# Designing a minibinder against a bacterial nitroreductase

The binder covered a largely hydrophobic surface of a bacterial nitroreductase, formed mostly by strands and their adjoining loops. A phenylalanine and a tyrosine made an aromatic patch on one side, while methionine, valine and a second phenylalanine lined a neighbouring strand surface.

Target sequence: MSATNSTPPSMHEWQQQHLQRYLRSGGTDGHFFDFGPINDEGYQPICLIKHVGRKTGRTLVVPLIYGMVEGEIAIVASKGGSPTHPAWYLNIAAASEVEVQVATQAFRATWREPVDAERQRIWGQMVAIYPPYADYQESTDRLIPLVLMKPVAAISVFEEADLDR

The starting design was an 89-residue minibinder that met this surface with its first and third helices.

Starting sequence: SVKELIEKLQELNRRAVKAIEARDAEEMKRVAEEVNKIGEEVKDDPKRRRIVLHIKYPIMLMAVAKRMREGGDPELDKILDEFLKKLFQ

All structures and binding outcomes here came from computation, not measurement. Each variant was made from the best design so far, the current lead, and compared with it.

## Helix 3 along the strands and loops

A65F replaced a helix 3 alanine that lay against the target's Gln105 and Phe107. On this prediction, the mutation would make binding stronger, and it became the current lead. The ring reached target Phe107 and the stretch from Pro151 to Ala154, probably burying more nonpolar surface in this design.

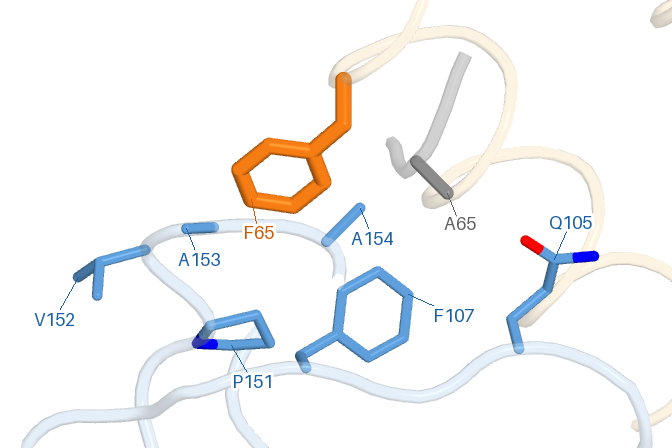
A65F beside target Gln105, Phe107 and Pro151 to Ala154, with the old side chain gray, the new one orange and target residues blue. Dashes in these pictures mark polar contacts in a single prediction; only those that persist from model to model count as bonds in the text.

R69P changed a helix 3 arginine that only grazed target Ala154. The predicted result was a worse binder. The proline made no lasting target contact and, lacking a backbone NH, may have disturbed the helix.

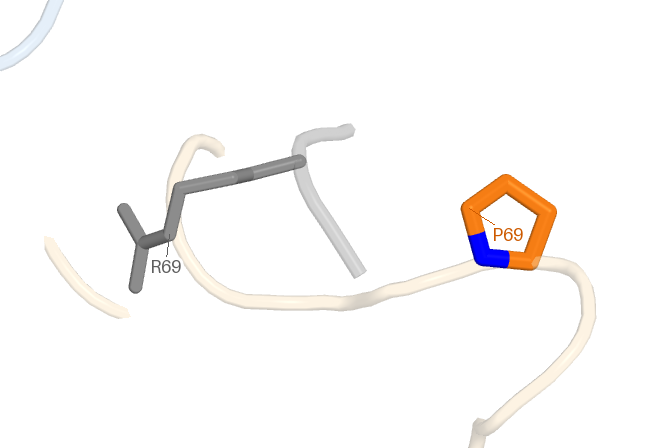
R69P, with the old binder overlaid on the new pose and no target residue near enough to draw.

P58Y replaced a helix 3 proline nestled against target His31, Val102 and Ala103. Our model suggested that it greatly hindered recognition of the target. Tyrosine kept the same neighbours, but contacts with target Thr28, Gln44 and Tyr66 disappeared elsewhere, as though the large ring kept the binder from settling.

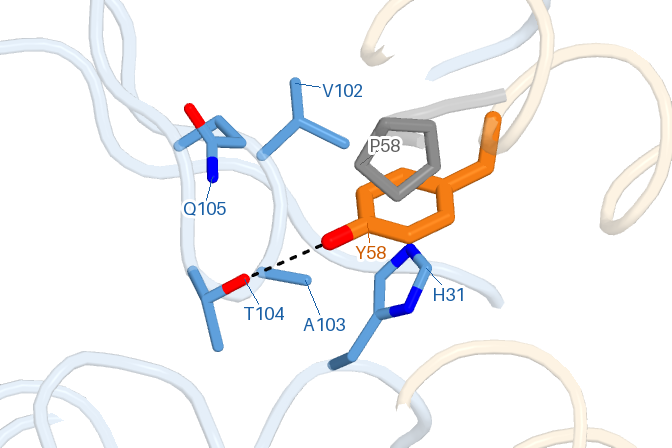
P58Y with target His31 and Val102 to Gln105.

F65M exchanged the ring that covered target Phe107 and Pro151 to Ala154. From what the model said, it likely diminished binding by a large margin. Methionine touched target Gln105, Phe107 and Ala154 but missed Pro151 to Ala153, so a flexible chain apparently could not replace the broad ring.

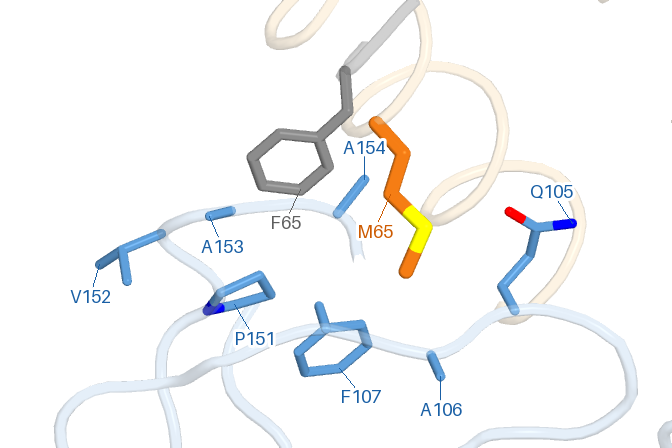
F65M with target Gln105 to Phe107 and Pro151 to Ala154.

## The aromatic patch and the centre of the site

V2Y/K3L/I55Y altered binder Val2, which rested on target Tyr43, Lys3, which brushed it, and Ile55, which lay on target Phe32. Owing to these mutations, the modelled complex weakened. The new Tyr2 kept its partner, Leu3 had none, and Tyr55 scarcely reached Phe32. Poorer packing there may have mattered, although no mutation was tested alone.

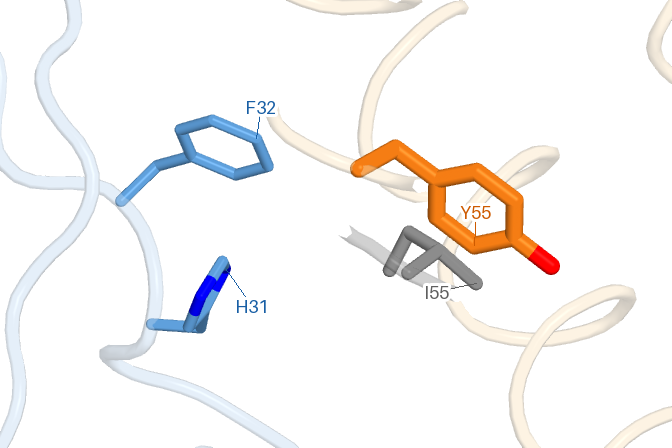
I55Y with target His31 and Phe32.

N13L/H54S/R69I replaced an asparagine hydrogen-bonded to target Thr104, a histidine set among target Phe32, Pro45, Tyr66 and Met68, and the arginine near target Ala154. On this prediction, the set would make binding weaker. Binder Leu13 could not form the hydrogen bond, Ser54 reached only Phe32 and Pro45, and Ile69 stayed marginal. Either of the first two changes could have contributed.

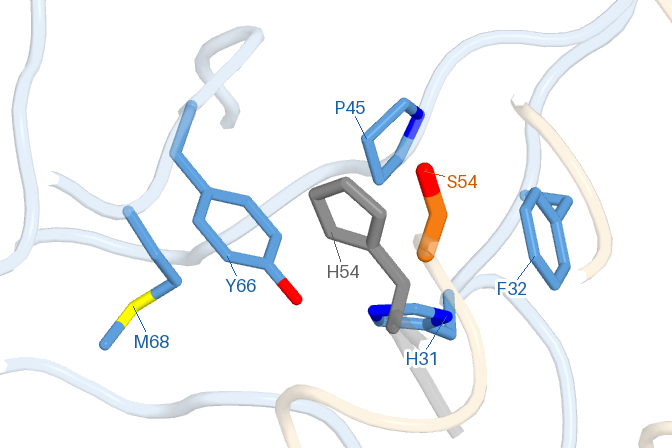
H54S with target His31, Phe32, Pro45, Tyr66 and Met68.

I51F/Y57W/M62A changed three helix 3 residues. Ile51 had touched target Phe32, and Met62 target Gln105, while Tyr57 lay against target Tyr66, Met68 and Ile73 and hydrogen-bonded to the Gly71 backbone. The prediction was a better binder, which became the current lead. Binder Phe51 spanned target Phe32 and Tyr43, Trp57 met target Met68, Ile73, Val102, Phe107 and Pro151, and Ala62 still touched Gln105. The larger rings plausibly covered more hydrophobic surface, though binder Phe65 lost target Pro151 and Val152.

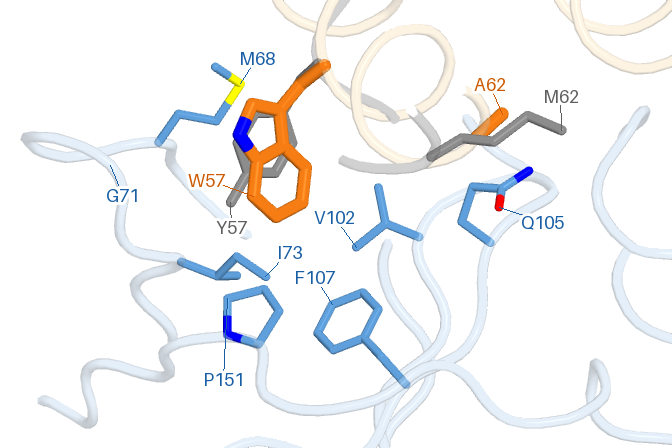
Y57W and M62A with target Met68, Gly71, Ile73, Val102, Gln105, Phe107 and Pro151.

W57Y took the tryptophan back out of that hydrophobic cluster. Our model suggested that it left recognition about the same, and the current lead kept Trp57. Tyrosine gave up target Phe107 and Pro151 but regained the bond to the Gly71 backbone, perhaps an even trade.

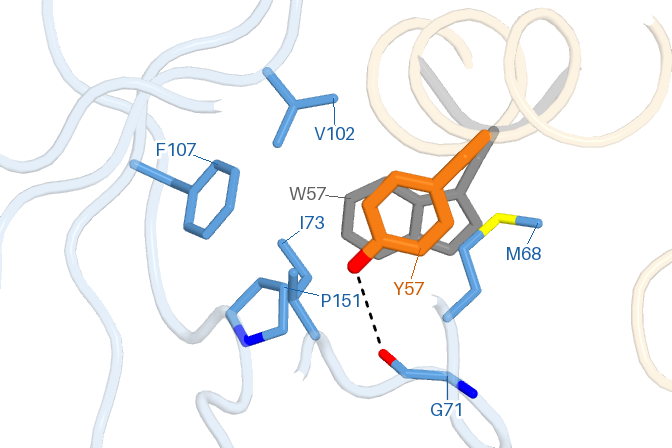
W57Y with target Met68, Gly71, Ile73, Val102, Phe107 and Pro151.

H54F replaced the histidine lying among target Phe32, Pro45, Tyr66 and Met68. From what the model said, it likely had little effect on binding, and it was not kept. Phenylalanine held all those partners and added Gly67, suggesting that either flat ring could fill the space.

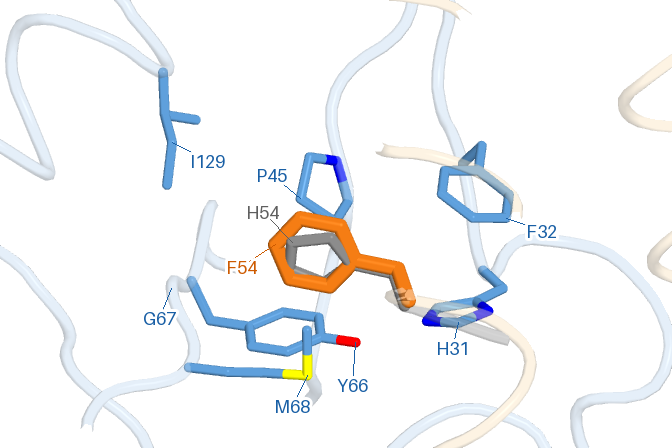
H54F with target Phe32, Pro45 and Tyr66 to Met68.

F51V shrank the side chain bridging target Phe32 and Tyr43. With this mutation, the predicted complex weakened. Valine reached only Phe32, and binder Gln10 lost its bond to the target's His31 backbone. The ring's longer reach across the aromatic patch therefore seemed useful.

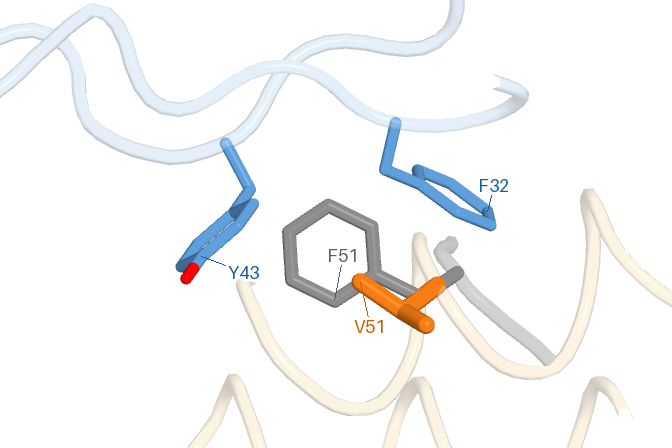
F51V with target Phe32 and Tyr43.

## The loops around target His31 and Ala103

Q10K replaced a helix 1 glutamine that hydrogen-bonded to the backbone of target Gly30 and His31 and leaned on Phe32. On this prediction, it would make binding weaker. Lysine formed a salt bridge with target Asp29 instead, and binder Asn13 lost its bond to target Thr104. The charge pair probably did not repay the lost hydrogen bonds and packing.

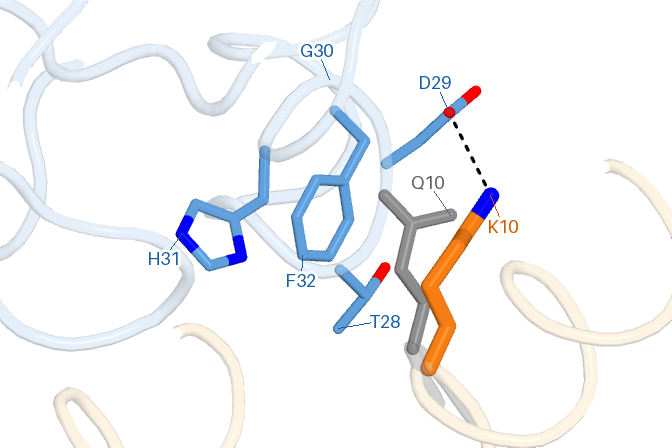
Q10K with target Thr28 to Phe32.

I6F/I55N/P58Y changed an isoleucine resting on target Phe32 and Tyr43, another skimming target His31 and Phe32, and the proline against target His31, Val102 and Ala103. The computed result was a far worse binder. Its Phe6 and Tyr58 kept the old partners, but Asn55 lost touch, the pose shifted, and hydrogen bonds to target His31 and Thr104 broke. P58Y was the likeliest cause, given its effect alone.

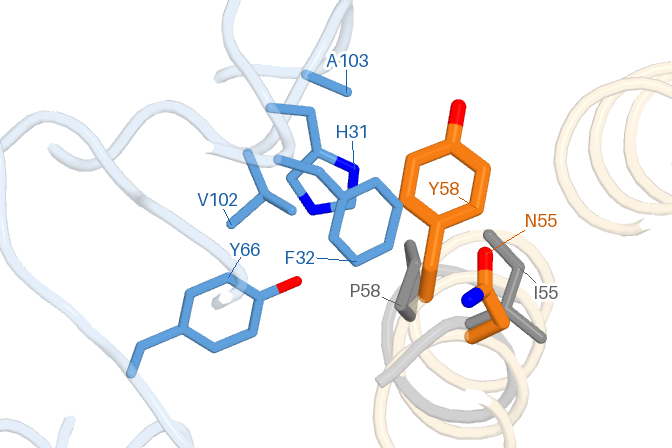
P58Y and I55N with target His31, Phe32, Tyr66, Val102 and Ala103, the old binder overlaid on the new pose.

V17S/P58I/A62T altered the same proline, a helix 1 valine on target Thr104, and the alanine on target Gln105. Our model suggested that the set severely hindered recognition. Binder Thr62 gained a hydrogen bond to Gln105, but Ser17 hardly reached Thr104, Ile58 lost target Val102, and the bonds to target His31 and Thr104 again broke. Bulk at position 58 may have contributed, though it was not isolated here.

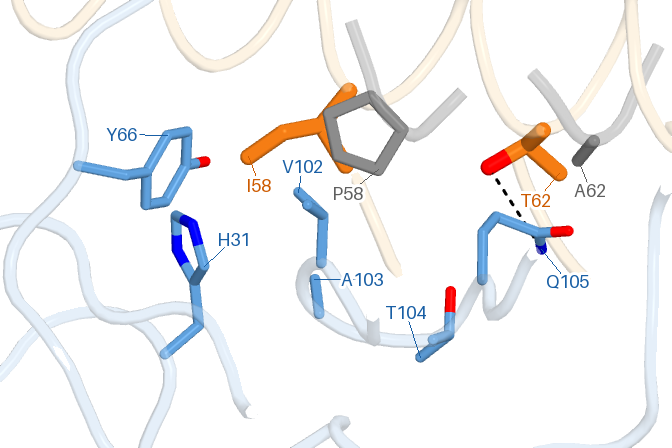
P58I and A62T with target His31, Tyr66 and Val102 to Gln105.

## The strand surface around target Phe107 and Met68

F65A removed a ring that by now touched only target Phe107 and Ala154. From what the model said, it likely enhanced binding, and the variant became the current lead. Alanine sat against target Gln105 and Phe107 in a shifted pose. Binder Arg14 bonded to the target's Thr28 backbone, and binder His54 and Ile55 gained target Ile129 and Phe32 respectively, while the bonds to target His31 and Thr104 were lost. The ring had helped before I51F/Y57W/M62A, so its value apparently depended on the surrounding residues.

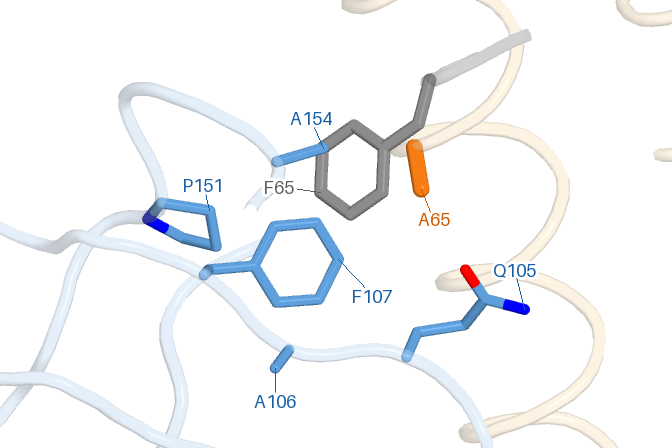
F65A with target Gln105 to Phe107, Pro151 and Ala154.

R14N/R50E/M68I replaced the arginine bonded to target Thr28, another that grazed target Ala128, and the binder's own Met68, which covered target Phe107 and Pro151 to Ala154. After these mutations, the modelled complex held about as well as before, and the current lead stood. Binder Asn14 touched Thr28 without the bond, Glu50 had no stable partner, and Ile68 kept only Phe107 and Ala153. A new bond from binder Lys47 to the target's Glu41 backbone may have offset the losses.

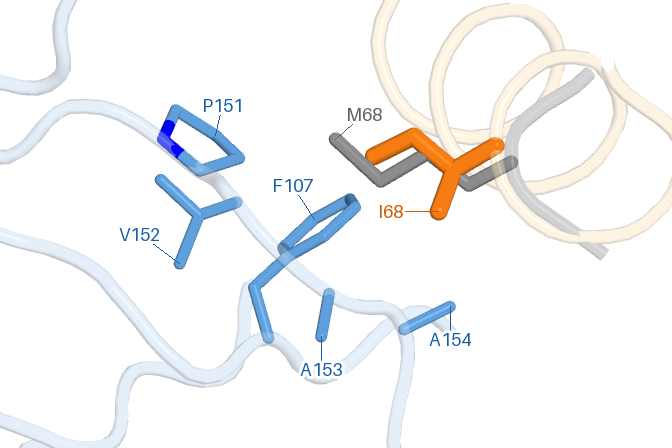
M68I with target Phe107 and Pro151 to Ala154.

A65L enlarged the alanine beside target Gln105 and Phe107. On this prediction, it would make binding weaker. Leucine added target Ala154, but binder Met68 lost both Phe107 and Ala154, suggesting that the two side chains competed for space.

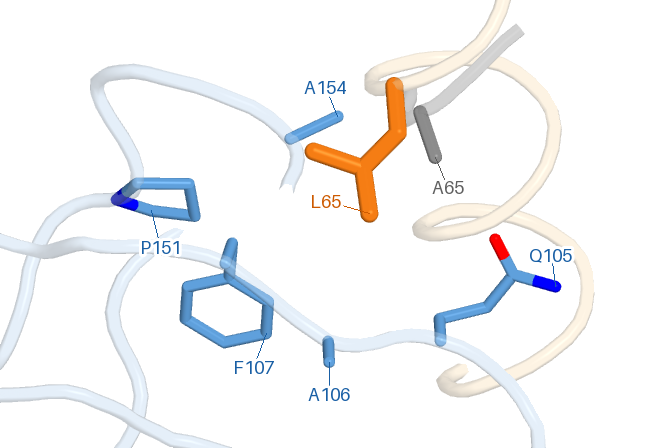
A65L with target Gln105 to Phe107, Pro151 and Ala154.

W57Y/P58A/A63V changed the tryptophan now lying on target Tyr66 to Met68 and Ile129, the proline on target His31 and Ala103, and an alanine with no regular target contact. The prediction was essentially no change in binding, and the set was not kept. Binder Tyr57 retained only target Met68, Ala58 made glancing contacts, and Val63 stayed clear. A new bond from binder His54 to the target's Tyr66 backbone may have compensated, and a small residue at 58 seemed tolerable.

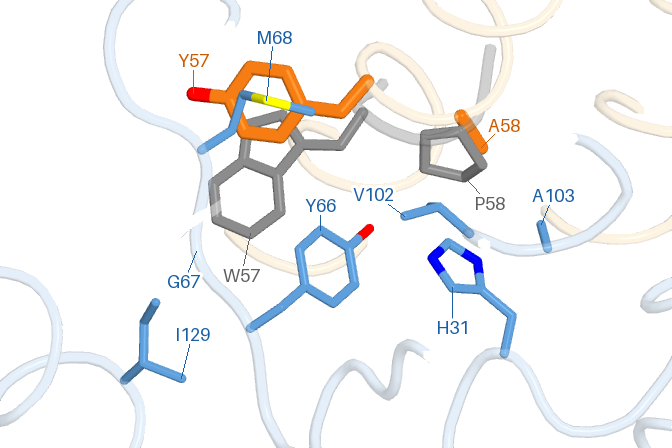
W57Y and P58A with target His31, Tyr66 to Met68, Val102, Ala103 and Ile129.

## The whole interface

The best design overall was the lead produced by F65A, which differed from the start by I51F/Y57W/M62A. It ranked far above the start in predicted binding, and its interface was modelled with confidence.

Final sequence: SVKELIEKLQELNRRAVKAIEARDAEEMKRVAEEVNKIGEEVKDDPKRRRFVLHIKWPIMLAAVAKRMREGGDPELDKILDEFLKKLFQ

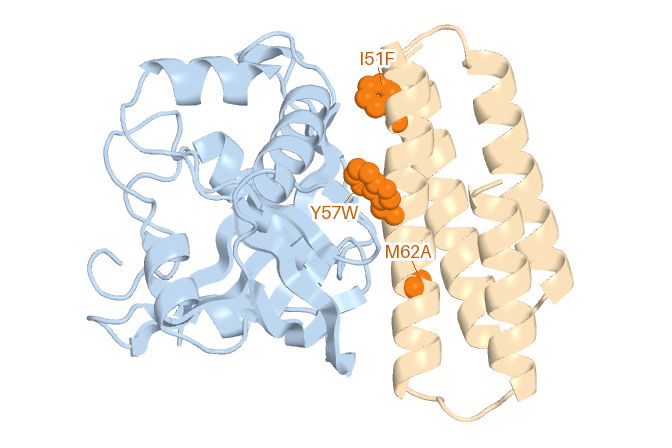
The final complex, with the target pale blue, the binder pale orange and side chains that differ from the start as orange spheres.

The predictions favored a mostly nonpolar face on helix 3, supported from helix 1 by Val2, Ile6, Gln10 and Arg14. They preferred phenylalanine to valine at binder position 51, beside target Tyr43, and glutamine to lysine at 10. Rings suited the centre, with histidine or phenylalanine at 54 and tryptophan or tyrosine at 57. Binder Leu61 and Met68 covered the strands around target Phe107, although neither was varied alone.

Small side chains were favored elsewhere: proline, or possibly alanine, at 58 against target His31 and Ala103, and alanine at 65 once Phe51, Trp57 and Ala62 were present. The predictions argued against bulk at 58, proline at 69, and methionine or leucine at 65, where phenylalanine helped only in the starting background.